Mutating an Antibody Fv Against a Neisseria Phage-Associated Protein

The target was a phage-associated protein from Neisseria, or possibly one domain of it. Its site consisted mainly of β-strands bearing both hydrophobic and charged side chains, together with part of a helix and nearby loops.

Target sequence: MNELISRINRFGARAKDEQSLLLKVGEICRDAAATWTTRKSESINHTAFTFTVKKDGLKEKVMIVL

The binder was an antibody Fv, which began as: VH: QVQLQESGPGLVKPSETLSLTCTVSGGSVNPSINSWGWIRQPPGKGLEWIGSIYLREFTLYNPSLKSRVTISVDTSKNQFSLKMNSMTAADTAVYYCARYETLGARGIILTFLDNVDYWGQGTLVTVSS VL: QSALTQPPSVSGAPGQRVAISCTGSSALNLEDMNFHWYQQLPRTAPKLLIYGDSRRPSGVPDRFSGSQSGTSASLVITGLQPEDEADYFCQSWDSNSFYHVFGTGTKVTVL

Predicted complex (target, then binder):
């Protein structure tokens, strides 16, 4: 899980658009044998993507706030 | 040990604005570190989420309340706040401030489980003319 | 209905086992979401009892246990004690609306 989150952080911090972010997180999760879902949410100043990541019976949320 | 304490008026007139403040001790209010929320409970009823504030001050609100609710953070006072406009008798409740459990926050990324790990003691707000 | 459904009340004698169900409606998307449980003693704030479906915070006795199956969760209290008389709430996340959803609450009465 920690290595997976570290890889997502590296690409999420450089993401320029939604589509490239979703594709790359999917690749990262697949390479780590994790499953995931993604939802988009917006506030006045920010767009957020929340990833629900499941691996080895653990379920964690990763929110990336652009 | 993190402690949360609500403060604000116990009585609000209909149509007026509620302002509540949560003072945080034993930890930082900074949204880059911790995530915060407001939850209410009408007398004898269940819990209702009002809204939450996350990393970068990203906010989510209960859709039924969104048009009249604002949550904000004041890092200089180590406080976060709830403002709710257009109060009615239906808004009479105990209001709790809350901390959501965060597994880590770094840059633009937050990892969390979304449970509340600390609750304030609650403050009763009555809406009455 | 956007709340998690719980039985309104359950009861048991001291030492007995009680179970509390927590069920999401089809309007919610709780797939792969955690369930959390809170104990609320009379006239007090809720307190975290179970998180991540089945994990106990430090200081919570092991007679409290949680489990999850699909969009449903269960809290079990074994060896029921008089001090367990309280309201119990489940909580999860609706990923469709980004909504923290609470259960309707269950009053546990110790006979």
């Amino acid at each position: 899980m920690n290595e997976l989150i570290s890889r997502i952080n590296r690409f999420g911090a450089r993401a320029k658009d939604e589509q490239s972010l979703l594709l790359k997180v999917g690749e990262i999760c697949r390479d780590a044998a994790a499953t995931w879902t993604t939802r988009k949410s917006e506030s006045i100043n920010h767009t957020a993507f929340t990833f629900t990541v499941k691996k080895d019976g653990l379920k964690e949320k990763v929110m990336i706030v652009l | 040990q993190v402690q949360l304490q609500e403060s604000g008026p116990g009585l609000v007139k209909p149509s007026e604005t509620l302002s509540l403040t949560c003072t945080v001790s034993g930890g930082s209010v900074n949204p880059s570190i911790n995530s915060w929320g407001w939850i209410r409970q009408p007398p004898g009823k269940g819990l209702e989420w009002i809204g939450s504030i996350y990393l970068r001050e990203f906010t989510l609100y209960n859709p039924s309340l969104k048009s009249r609710v604002t949550i904000s953070v004041d890092t200089s006072k180590n406080q976060f706040s709830l403002k709710m406009n257009s109060m009615t008798a239906a808004d009479t409740a105990v209001y709790y401030c809350a901390r959501y459990e965060t597994l880590g926050a770094r840059g633009i990324i937050l990892t969390f489980l979304d449970n509340v790990d600390y609750w304030g003691q609650g403050t009763l707000v009555t809406v009455s003319s | 209905q956007s709340a998690l459904t719980q039985p309104p009340s359950v009861s048991g004698a001291p030492g007995q086992r009680v179970a509390i169900s927590c069920t999401g409606s089809s309007a919610l998307n709780l797939e792969d979401m955690n369930f959390h449980w809170y104990q609320q003693l009379p006239r007090t704030a809720p307190k975290l009892l179970i998180y991540g479906d089945s994990r106990r915070p430090s200081g919570v006795p092991d007679r409290f246990s949680g489990s999850q199956s699909g969009t449903s969760a269960s809290l079990v209290i074994t060896g029921l004690q008089p001090e367990d008389e309280a309201d119990y709430f489940c909580q999860s996340w609706d990923s469709n609306s980004f909504y923290h959803v609470f259960g309707t609450g269950t009053k546990v009465t110790v006979l």

Residues are numbered sequentially along each chain, not by an antibody convention. All structures and effects on binding were computed rather than measured. Each step mutated the best design so far, called the baseline, and was compared with it.

1. After heavy-chain I108R, the binder likely bound tighter. In CDR-H3, Ile108 had rested against target Ile64 and paired its backbone with target Val65. Arginine preserved this arrangement, packed on Val65 too, and hydrogen-bonded to the backbone of target Gly12 and Ala15. Carbonyls exposed at a helix end suit a long, positively charged donor, which may explain the gain. This design became the baseline.

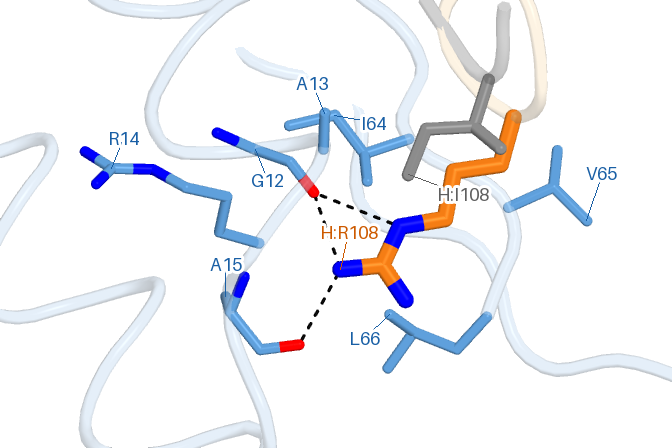
Heavy-chain I108R near target Gly12 to Ala15 and Ile64 to Leu66, with the old side chain gray, the new one orange and the target blue. In every panel, a dashed line is a polar contact in that particular model; the text goes by what most predictions agree on, which may be fewer bonds.

2. The predicted result of heavy-chain R108S was much poorer binding. Serine retained the backbone pairing with target Val65 but lost the bonds to the helix end and the packing on Ile64 and Val65, presumably because it was too short. Arginine stayed.

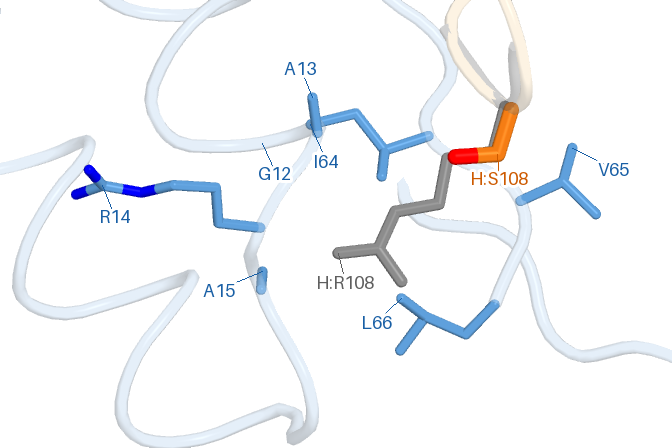
Heavy-chain R108S beside target Gly12, Ala15, Ile64 and Val65.

3. Following heavy-chain R108Q, modelled affinity decreased relative to the baseline. Glutamine still bonded to target Gly12, Ala15 and Val65, and lay against Ala13 and Ile64, but no longer packed on Val65. Hydrogen bonding alone therefore seemed insufficient, with arginine's charge or reach adding something. The mutation was discarded.

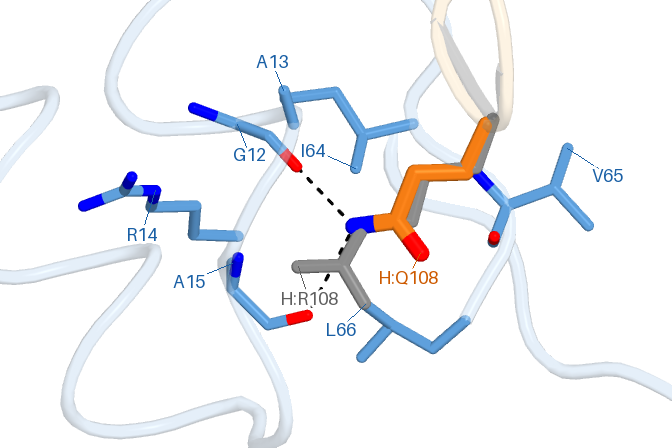
Heavy-chain R108Q with target Gly12, Ala13, Ala15, Ile64 and Val65.

4. After heavy-chain T59Y, the binder likely bound about as before. Thr59 in CDR-H2 had only grazed target Ser43. Tyrosine formed a backbone hydrogen bond to it, while heavy-chain Arg108 lost its contact with target Ile64. These and other small shifts brought no evident benefit, and threonine remained.

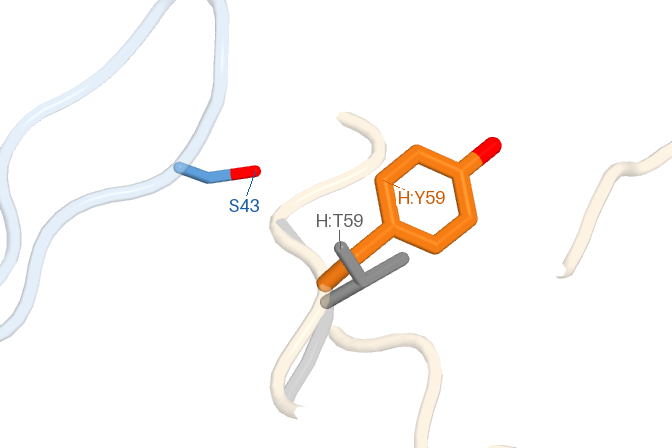
Heavy-chain T59Y next to target Ser43.

5. For light-chain W93F, the prediction was improved binding. Tryptophan and phenylalanine at this CDR-L3 position each made only glancing contact with target Lys61, so the contacts did not explain the gain. Light-chain Phe93 joined heavy-chain Arg108 in the baseline.

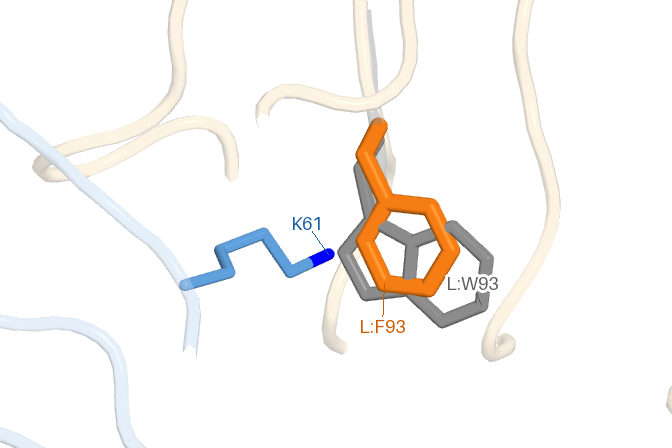
Light-chain W93F near target Lys61.

6. With heavy-chain L110P, computed affinity fell sharply. Leu110 in CDR-H3 had packed against target Met63 and hydrogen-bonded to it backbone to backbone, whereas the variant could not be placed reliably on the target. Proline lacks an amide hydrogen and restricts the backbone, so it probably disrupted this strand-like pairing. Leucine was retained.

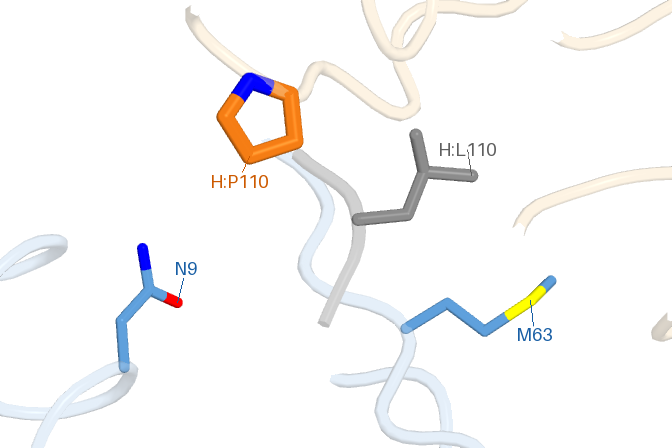
Heavy-chain L110P, superimposed on the baseline pose, with target Asn9 and Met63.

7. After light-chain D53Y, the binder likely bound far more loosely. Asp53 in CDR-L2 had formed a salt bridge with target Lys59. Tyrosine touched and hydrogen-bonded to the lysine but offered no negative charge, and light-chain Gln68 lost its own bond to Lys59. New contacts elsewhere apparently could not make up for the missing charge pair, and the baseline stood.

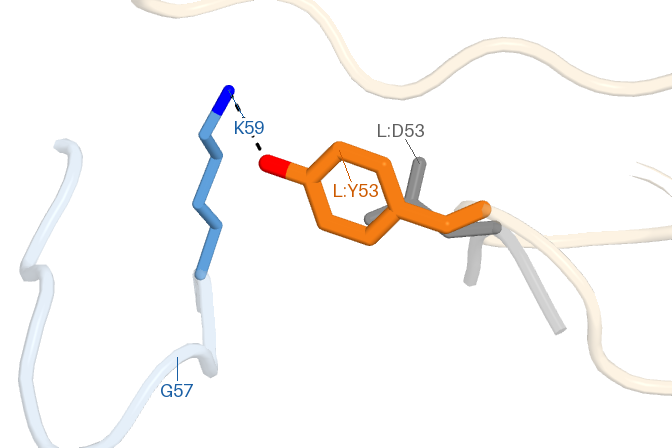
Light-chain D53Y with target Gly57 and Lys59.

8. Taken together, heavy-chain D114Q and light-chain F93E left predicted binding essentially unaffected. Glutamine in CDR-H3 stayed against target Lys61 but gave up the aspartate's salt bridge, while the light-chain glutamate formed one where phenylalanine had scarcely reached. Moving the charge between chains may have balanced loss with gain, although neither mutation was tested alone. Neither was kept.

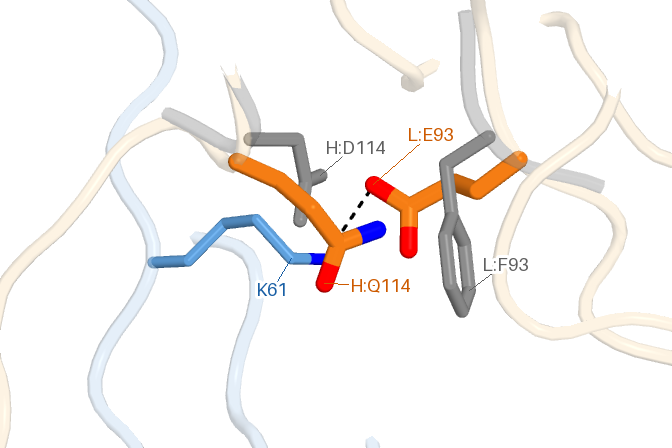
Heavy-chain D114Q and light-chain F93E around target Lys61.

9. Expected affinity following heavy-chain R108F decreased. The ring lay against target Ala13, Ile64, Val65 and Leu66, and the backbone pairing survived, but arginine's bonds to Gly12 and Ala15 disappeared. Broader hydrophobic contact seemed an incomplete substitute for polar contact with the helix end, and arginine stayed.

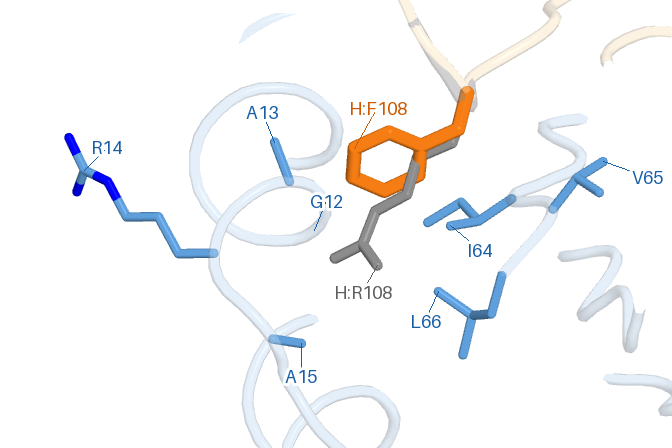
Heavy-chain R108F among target Gly12 to Ala15 and Ile64 to Leu66.

10. After heavy-chain R108I, which restored the starting residue, the binder likely bound much more loosely. No dependable pose emerged, so new contacts could not be assessed. The direction agreed with step 1, suggesting again that arginine's reach to the helix mattered. The larger size of the effect, now with light-chain Phe93 present, went unexplained. The reversion was rejected.

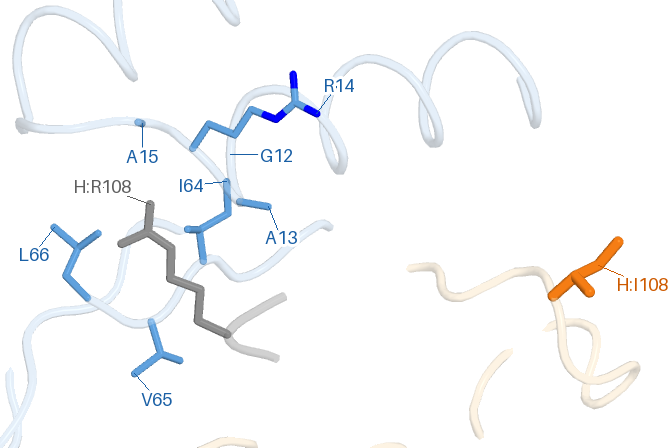
Heavy-chain R108I, overlaid on the baseline pose, with target Gly12, Ala15, Ile64 and Val65.

11. The computed verdict on heavy-chain R56W was little change in binding. Like Arg56 in CDR-H2, tryptophan packed against target His46 and Val65, but it lacked the hydrogen bonds to them. Heavy-chain Thr59 meanwhile gained bonds to target Ser43. Either these compensated, or packing was the main contribution of position 56. The baseline was unchanged.

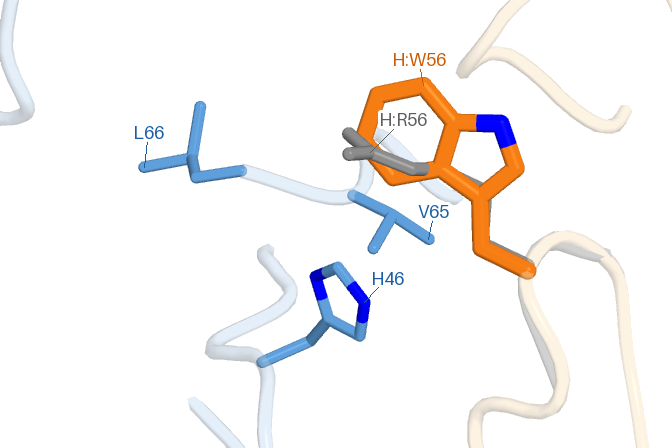
Heavy-chain R56W beside target His46, Val65 and Leu66.

12. Following heavy-chain L113P and light-chain F93T, modelled affinity dropped steeply. Leu113 in CDR-H3 had leaned on target Glu60, whereas proline made no lasting target contact. Heavy-chain Leu103 also left Glu60, and light-chain Asn34 and Gln68 lost hydrogen bonds to target Lys59. Threonine, like phenylalanine, merely brushed target Lys61. Distortion of the loop by proline was plausible, but step 5 had shown that light-chain position 93 could matter with little contact, so the blame could not be assigned. Both mutations were dropped.

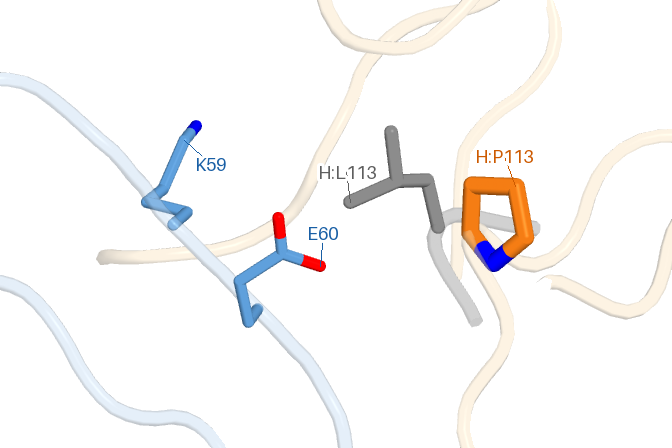
Heavy-chain L113P with target Lys59 and Glu60.

13. After light-chain D53P, the binder likely bound far more weakly. Proline had no persistent contact with the target, and target Lys59 again lost its salt bridge and its bond to light-chain Gln68. Proline may also have altered the loop, but the similar result with tyrosine pointed to the missing carboxylate as a shared cause. Aspartate remained.

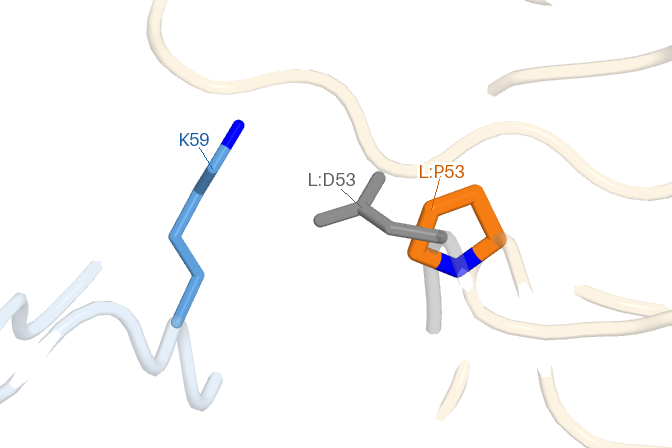
Light-chain D53P near target Lys59.

14. For light-chain F98E, the prediction was roughly unchanged binding. Phe98 in CDR-L3 had rested on target Arg39 and Ser41, and glutamate replaced that packing with a hydrogen bond to Ser41. This polar patch appeared to accept either kind of contact. Phenylalanine was kept.

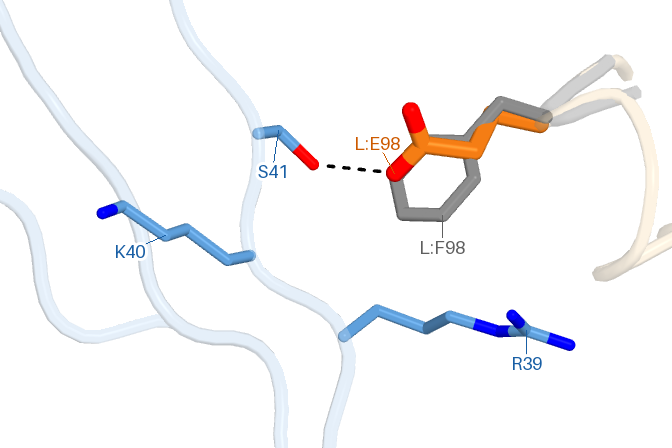
Light-chain F98E alongside target Arg39, Lys40 and Ser41.

15. With heavy-chain L55I and light-chain D32L, predicted affinity increased over the baseline. Isoleucine in CDR-H2 touched target Val65 as leucine had, although neighbouring heavy-chain Arg56 lost a backbone bond to target His46. In CDR-L1, Leu32 exchanged the aspartate's salt bridge with target Lys54 for packing across Thr35, Trp36, Thr37, Thr52 and Lys54. Covering this strand surface may have been worth more than the ion pair, but neither mutation was tested separately. Both were adopted.

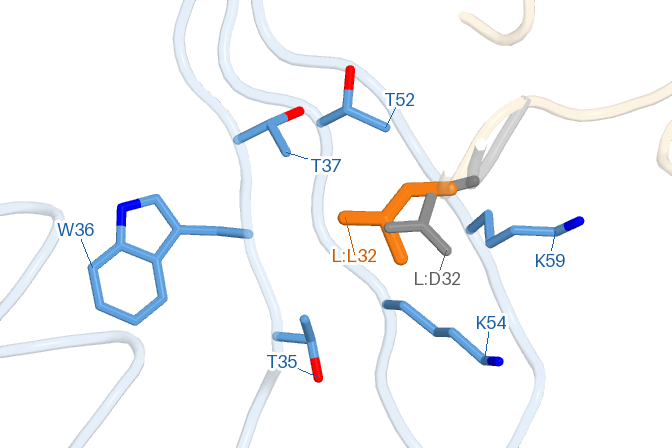
Light-chain D32L with target Thr35, Trp36, Thr37, Thr52, Lys54 and Lys59.

The best design overall combined heavy-chain L55I and I108R with light-chain D32L and W93F. It had a confidently modelled interface and was predicted to bind far better than the starting Fv.

Final sequence: VH: QVQLQESGPGLVKPSETLSLTCTVSGGSVNPSINSWGWIRQPPGKGLEWIGSIYIREFTLYNPSLKSRVTISVDTSKNQFSLKMNSMTAADTAVYYCARYETLGARGRILTFLDNVDYWGQGTLVTVSS VL: QSALTQPPSVSGAPGQRVAISCTGSSALNLELMNFHWYQQLPRTAPKLLIYGDSRRPSGVPDRFSGSQSGTSASLVITGLQPEDEADYFCQSFDSNSFYHVFGTGTKVTVL

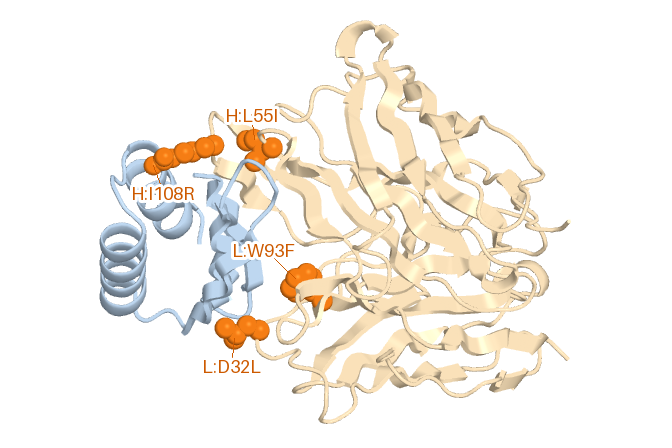
The whole final complex, with the target pale blue, the binder pale orange and side chains that differ from the start as orange spheres.

Against this target, the predictions favored a CDR-H3 whose backbone, at heavy-chain positions 108, 110 and 112, paired with target Val65, Met63 and Lys61. Heavy-chain position 108 did best with arginine, long and positively charged, reaching the helix end. Hydrophobic heavy-chain residues surrounded this pairing, including Phe58, Ile109 and Phe112, which were never varied. In the light chain, the predictions favored an acidic Asp53 facing target Lys59, phenylalanine over tryptophan at position 93 and, together with heavy-chain Ile55, a hydrophobic Leu32 on the strand surface. Target Lys61 appeared to accept an acidic partner from either chain.

Heavy-chain positions 56 and 59 and light-chain position 98 tolerated the substitutions tried, without predicted gain. The predictions argued against replacing heavy-chain Arg108, removing the charge of light-chain Asp53, and placing proline at heavy-chain position 110 or, at least alongside light-chain F93T, at heavy-chain position 113.